The target is a Nudix hydrolase domain-containing protein from Lachnospiraceae.

Target sequence: MRLLKKITDMEILNKEGITEAEPRFAARAVMVNDNNEIAVMYSPVFHLYSLPGGGIQDGENRREAVKREVLEETGYLCEIVQELGYVYENRAHCDFVQYSYYYVVKTAGLQGQTNLEEDERKSGMHVQWHSLEETIRLITDPVHDTVQKKFIQAKDRTALEEFLRVRKTD

Starting binder sequence: MKKKLTEEQKKELKEETRKLILKYLKQGDLGDHKKYMKELDEIEKKYVELTNNEEEVSNFVADFTYELVVKDGEYLLKEVRENQ

The predicted pose of the binder on its target:
């Protein structure tokens, strides 16, 4: 899977620094339904729009992880259509390193019950379905007040930009 | 010994949780999720002490928050926007 972007404190905070913290691995999705709408996770308490996904668990690979995460967060099973690439984050200010692997996935079957984690429920996280244009606006237009949200926005923007690029070549 | 929340405790916990959620909904993008989670934990702490049942309290708060913000959230967001 190809590196799409390296996001560091220089880009987000205009501060130099690289940490050698043990990396975390996540799998995330641009998830498309039969109406060509994109799954967007919305957390009302934090006014945060993001792409579905989460950490890769022990004993699963990243393809298994993205399928599990989208099922848990959206209630839909999915099929992987293609790989987009990965984003590398190095957040030296808080000693955090993460690889986020992005896939294009398509909904399969009918929506079932979600299985959100406790902190996700406590922030009101839920799926919304939007056109590609609206998805880009919701994720990329906000000016966020916290460093963590700025990093989340930057990596999801990168994935959406690559999604746009590969659609033009297919 | 672990206890369940009483109906009075549920009512009080819902009221405290609702006030915190409304505070953060009004803040918009100025909200800090770490601070929100910490404040929510402080609300839960006294009920965890009363019940000796962290799981019961945490699940109750999580379920109430989801119902309030997701199921009733469009109504709450509309009310906030109309009062600005």

Every complex described here is modelled, so structures and binding outcomes alike are predictions rather than measurements.

Binder residues L40 and E44, in helix 2, both meet the target's K122, one by packing and the other by a salt bridge. Do L40->I and E44->S reduce affinity?

Yes, predicted affinity falls sharply, and the starting binder remains the working design. The mutant finds no reliable placement on the target. Serine is too short and lacks the charge to replace the salt bridge, though the branched isoleucine may also fit poorly.

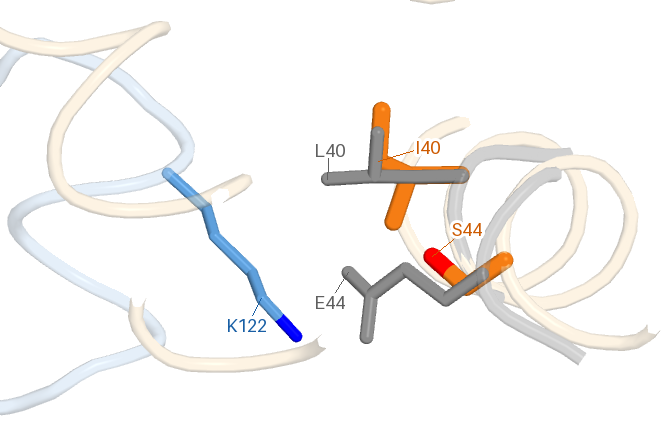
L40->I and E44->S beside target K122, with old side chains gray, new ones orange and target residues blue. Only one of the repeated predictions is pictured each time, with dashes for its possible hydrogen bonds; only those that persist from model to model count as bonds in the text.

The binder's loop residue D29 lies loosely near target F46, H47, V143 to D145 and K149, while N59 in helix 3 grazes target R121. Are D29->E and N59->S gain-of-affinity edits?

No, computed affinity is about the same, and neither is kept. The backbones of binder E29 and G31 now hydrogen-bond to target K149, while S59 stays peripheral. These conservative changes seem to adjust the contacts to little net effect.

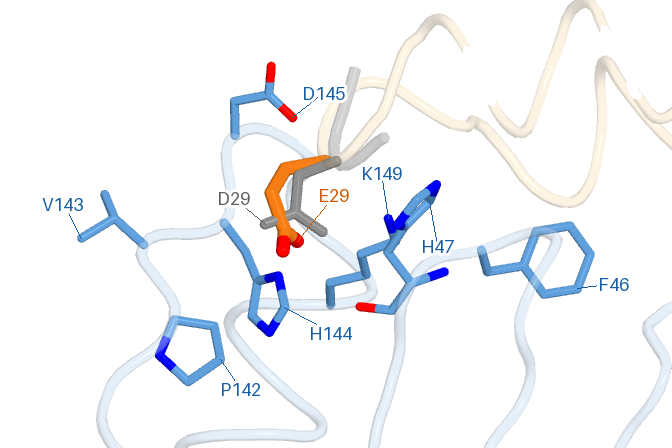
D29->E near target F46, H47, P142 to D145 and K149.

Should I prioritize D29->Q with L30->F, which replaces the loosely engaged D29 and a loop neighbor that only brushes target D145?

There is no particular reason to, since predicted binding holds level, and the working design stands. Q29 rests against target H47 and P142 and hydrogen-bonds to V143 and K149, while F30 leans on target D145. Extra contact need not help, perhaps because burying polar groups costs as much as it returns.

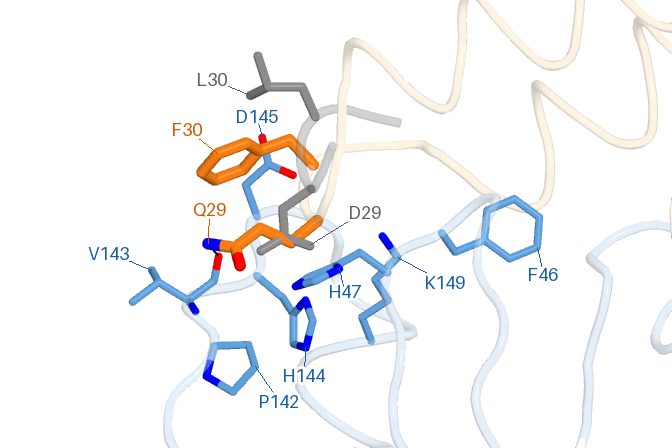
D29->Q and L30->F with target H47, P142 to D145 and K149.

In binder helix 3, A62 sits against target R121 and D63 skims it. Do A62->P and D63->R undermine the working design?

Yes, severely in the prediction, and both are dropped. No dependable complex emerges. Proline tends to disrupt the middle of a helix, and arginine brings positive charge toward the target's R121, so either could be responsible.

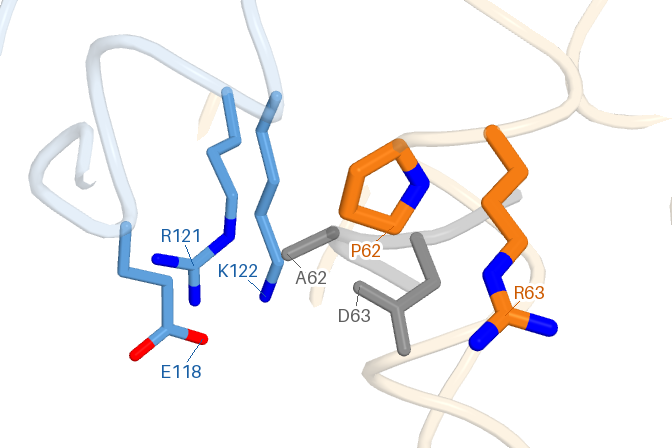
A62->P and D63->R near target E118, R121 and K122.

What is the effect of E44->N with V69->R, given that binder E44 pairs with target K122 and V69 in helix 3 nestles against target P44?

Modelled affinity drops steeply, so the edits are discarded. The mutant's position on the target is uncertain. Asparagine gives up the charge pairing, and a long, charged arginine probably suits the nonpolar proline ring less well than valine does.

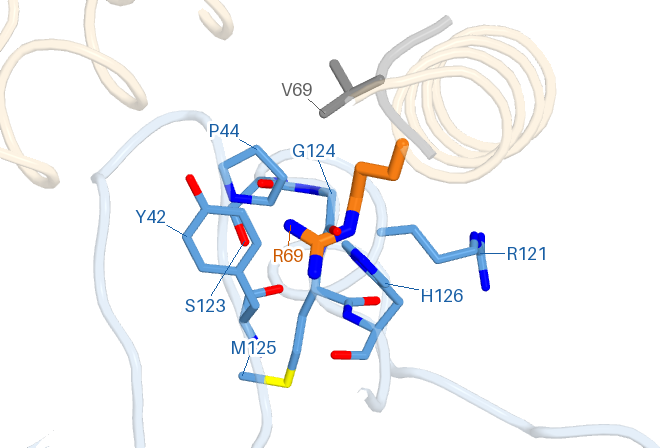
V69->R, laid onto the earlier design's pose, near target Y42, P44 and R121 to H126.

Binder G31, in the loop, makes glancing contact with target T146 and K149, and T65 in helix 3 lies against target K122. Do G31->A and T65->I reduce affinity?

No, predicted affinity increases, and this mutant becomes the working design. A31 reaches target F46, I65 keeps the contact with K122, and binder D29 gains a backbone hydrogen bond to target K149. Added nonpolar surface plausibly suits both the aromatic ring and the lysine's hydrocarbon stem, though the credit cannot be divided.

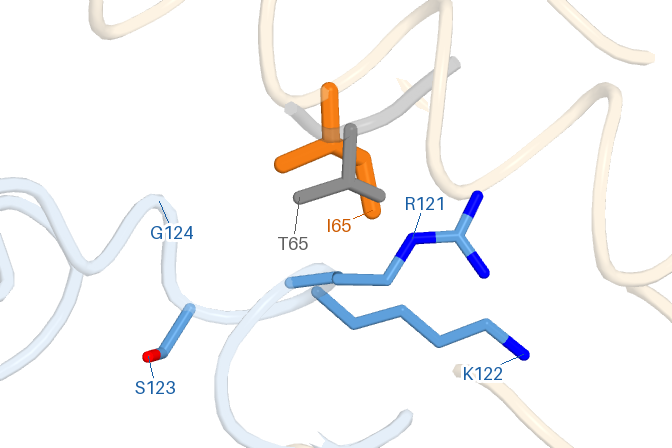
T65->I beside target R121, K122, S123 and G124.

Binder Y36, in helix 2, covers target V45 and F46 and hydrogen-bonds to the backbone of K122. Binder E44 pairs with that lysine while lying near the like-charged target E118. Is Y36->L with E44->D a gain in affinity?

No, computed affinity is far lower, and neither edit stays. The model cannot place the mutant with confidence. Leucine lacks the ring and hydroxyl that link two parts of the target, and aspartate offers its charge at shorter reach.

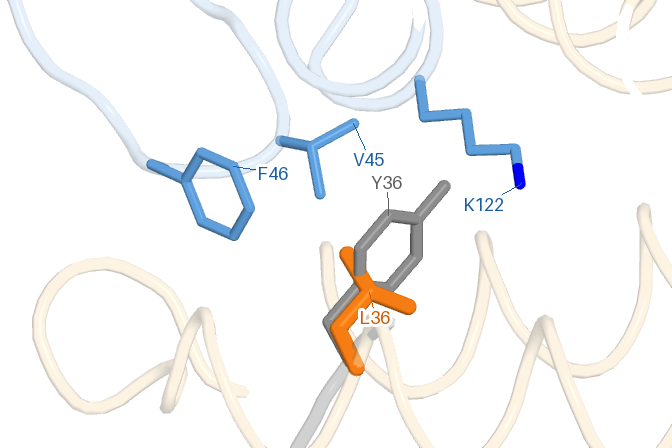
Y36->L with target V45, F46 and K122.

Should I prioritize A31->Y with V70->A, where binder A31 touches target F46 and V70 in helix 3 covers target G124 and H126?

No, predicted binding falls, so they are set aside. Y31 spreads across target F46, T146 and K149, but binder D29 loses its backbone bond to K149. A70 touches and hydrogen-bonds to target H126 but gives up G124. The tyrosine may crowd the loop, or alanine may cover too little.

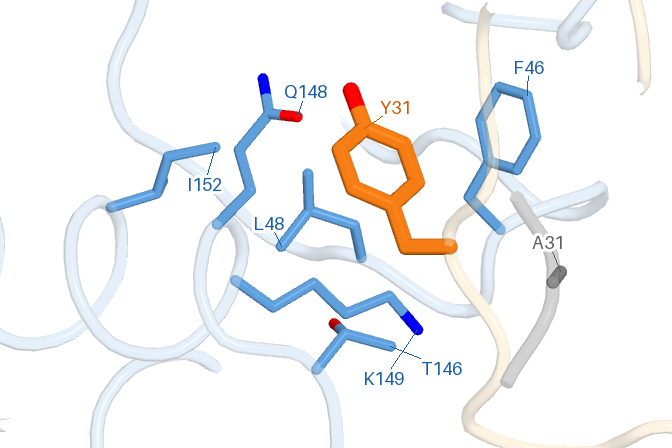
A31->Y, with the old binder laid onto the new pose, near target F46, T146, Q148 and K149.

The binder's L30 grazes target D145 and T146, and H33 in helix 2 presses against target F46 and D119. Do L30->G and H33->Q undermine the working design?

No, they build on it: predicted binding improves, and both are carried forward. G30 remains at the fringe, while Q33 keeps F46 and lets go of D119. The contacts do not explain the gain, although glycine may let the loop settle more comfortably.

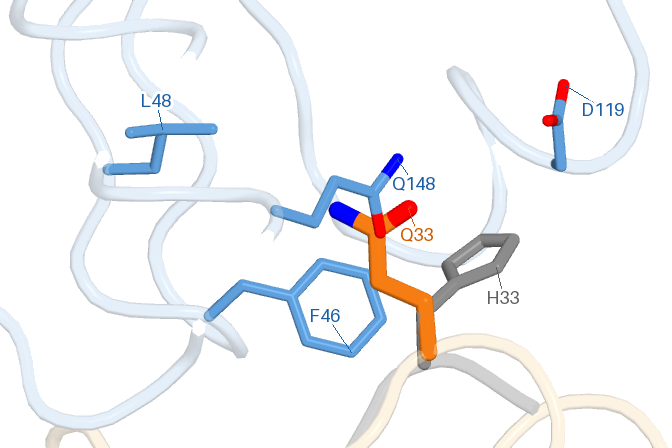
H33->Q among target F46, L48, D119 and Q148.

Binder D29 now hydrogen-bonds to target H144, D145, T146 and K149 and forms a salt bridge with K149, while V70 still covers target G124 and H126. What effect do D29->I and V70->K have?

Expected affinity decreases greatly, and both are rejected. I29 lies against target P142 and H144 and keeps its backbone bond to K149, but the side-chain polar bonds are gone. K70 retains only target H126. Glutamate and glutamine were tolerated at 29 in the starting binder, so losing polarity may matter more than losing charge, and the lysine may share the blame.

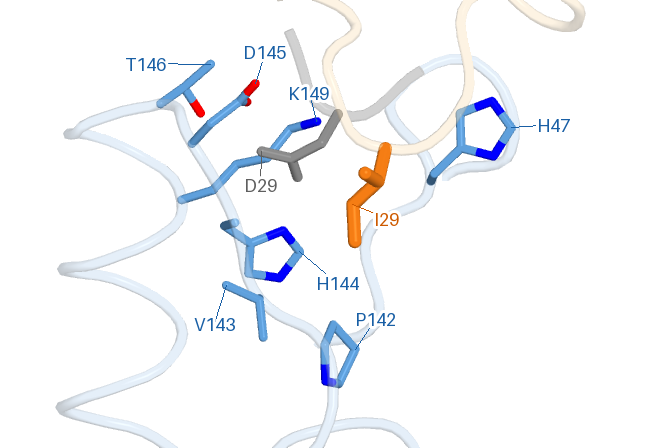
D29->I with target H47, P142 to T146 and K149.

Binder L25, in helix 1, lightly touches target P44 and H47, and E44 holds its salt bridge to target K122. Do L25->Q and E44->Q reduce affinity?

Yes, modelled affinity decreases, and the working design is unchanged. Q25 makes a backbone hydrogen bond to target H47, and Q44 hydrogen-bonds to K122, but binder D29 loses its salt bridge to target K149. A neutral amide probably holds the lysine less firmly than glutamate does.

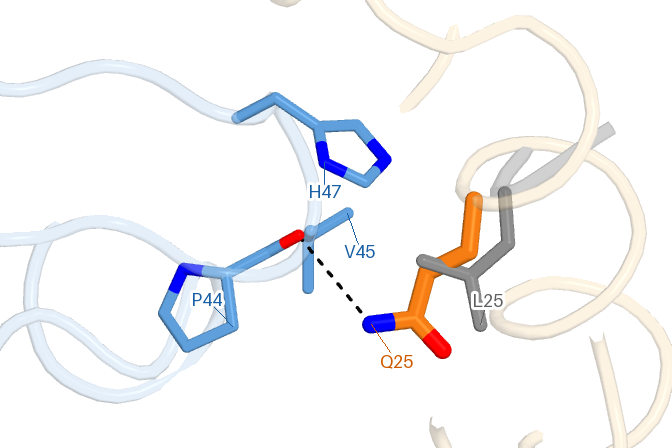
L25->Q beside target P44, V45 and H47.

Are Q33->N and E44->K gain-of-affinity edits, given that binder Q33 lies on target F46 and E44 pairs with target K122?

No, predicted affinity plunges, and they are not kept. No credible bound arrangement appears. A lysine facing the target's K122 would turn attraction into repulsion, and the shorter asparagine may struggle to reach F46.

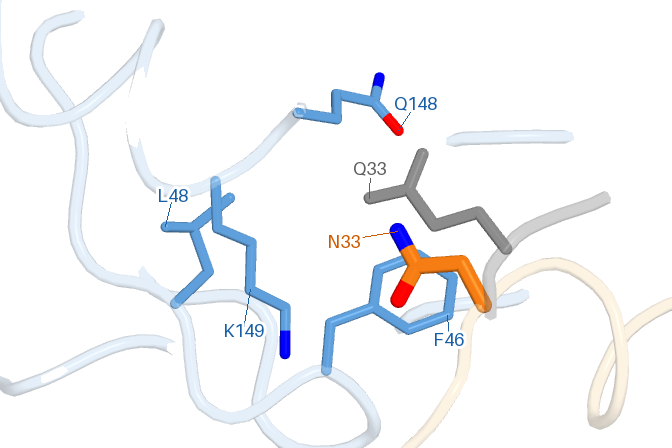
Q33->N near target F46, L48, Q148 and K149.

In binder helix 3, S58 hydrogen-bonds to target E118 and K122, and N59 is just within reach of target R121. Should I prioritize S58->D with N59->S?

No, computed binding weakens, so both are passed over. D58 gains a salt bridge to K122 but sits against the negatively charged E118, and S59 makes no lasting contact. N59->S appeared earlier in a mutant that held level, which points tentatively to the aspartate. Serine can bond with both charged neighbors without repelling either.

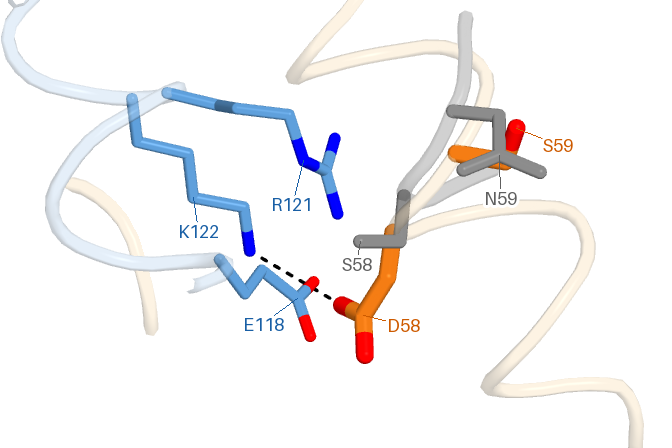
S58->D and N59->S with target E118, R121 and K122.

Do L25->Y and V70->N undermine the working design, in which L25 brushes target P44 and H47 and V70 rests on target G124 and H126?

Yes, predicted binding declines, and neither is adopted. Y25 settles against P44 and H47 and makes a backbone bond to H47, but N70 scarcely reaches H126. Each replacement of binder V70 has lost G124, suggesting that valine's compact, branched shape fits here, though each came with another edit.

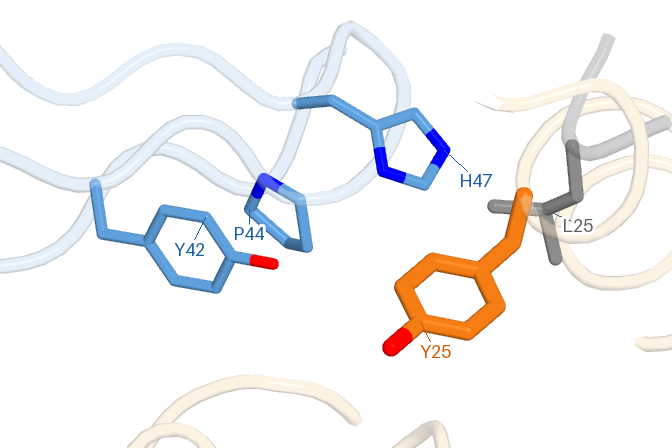
L25->Y with target Y42, P44 and H47.

Binder Y24, in helix 1, only skims target V45 and H47, and G73 in helix 4 has no persistent contact with the target. What is the effect of Y24->T with G73->P?

Predicted affinity increases, and the mutant takes over as the working design. Binder T24 and L25 both now rest against target V45, while P73 stays clear of the target. The smaller threonine may let helix 1 sit closer, and proline may help indirectly by stiffening the backbone.

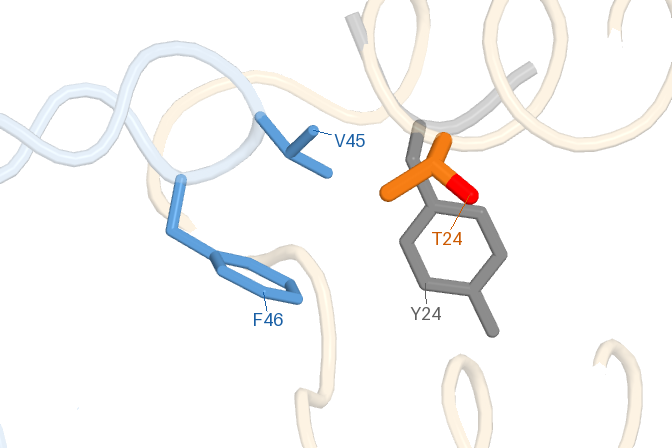
Y24->T beside target V45 and F46.

Binder Y36 links target V45 and F46 to the backbone of K122, which V61 in helix 3 touches only lightly. Do Y36->R and V61->Y reduce affinity?

Yes, by a wide margin in the model, and both are discarded. The mutant has no trustworthy docked position. Arginine probably matches the nonpolar patch poorly, and a tyrosine at 61 could crowd the space around K122.

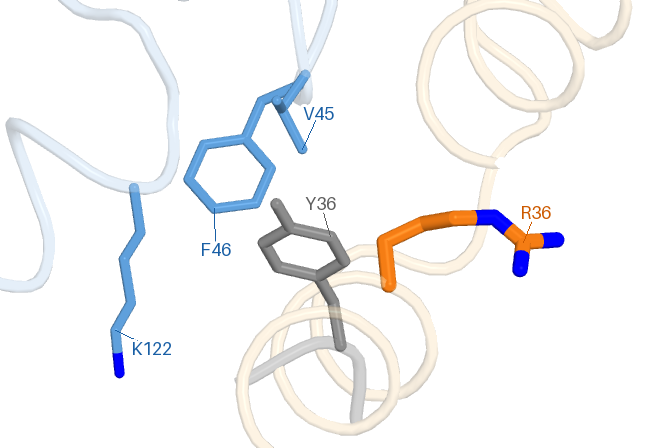
Y36->R near target V45, F46 and K122.

Is Y36->R with E44->D a gain in affinity, when it replaces both that bridging tyrosine and the binder's glutamate partner for target K122?

No, predicted affinity is much lower, and the working design stands. D44 keeps the salt bridge, but R36 has no stable contact. Binder L25 also loses target V45, and D29 loses some of its hold on target H144 and D145. With the charge pair intact, the missing tyrosine is the likelier cause.

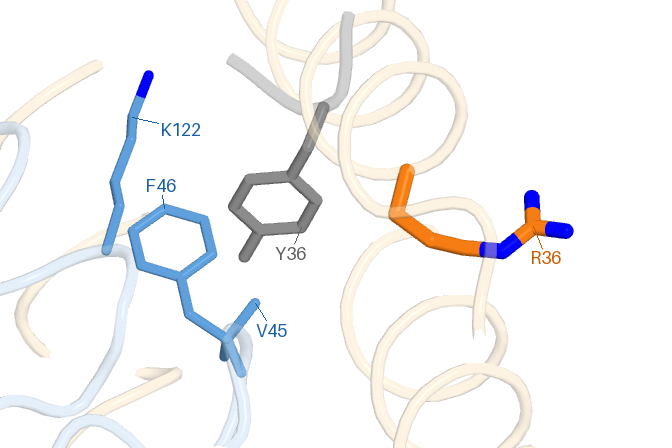
Y36->R shown with target V45, F46 and K122.

Which design is best overall?

It is the working design carrying Y24->T, L30->G, G31->A, H33->Q, T65->I and G73->P. Its predicted binding is far better than the starting binder's, and its interface is modelled with confidence.

Final binder sequence: MKKKLTEEQKKELKEETRKLILKTLKQGDGADQKKYMKELDEIEKKYVELTNNEEEVSNFVADFIYELVVKDPEYLLKEVRENQ

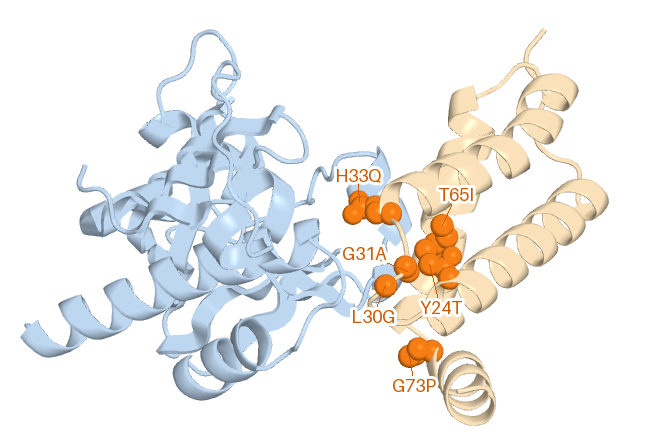
The final complex, with the target pale blue, the binder pale orange and side chains that differ from the start as orange spheres.

What does this target want from a binder?

The predictions favor enclosing target K122 with nonpolar side chains at binder positions 37, 40, 62 and 65, a glutamate at 44 for its charge, and a neutral serine at 58 that also bonds to target E118. Tyrosine at 36 ties this site to target V45 and F46, where binder T24, L25, A31 and Q33 add modestly sized contacts. Valines at 69 and 70 suit target P44, G124 and H126, and a polar residue at 29 suits target H144 to K149.

The predictions disfavor replacing binder Y36, E44 or V70, an acid at 58, proline at 62, arginine at 69, bulk at 31 and a nonpolar residue at 29. Because the edits came in pairs, these preferences are inferences, strongest where several mutants agree.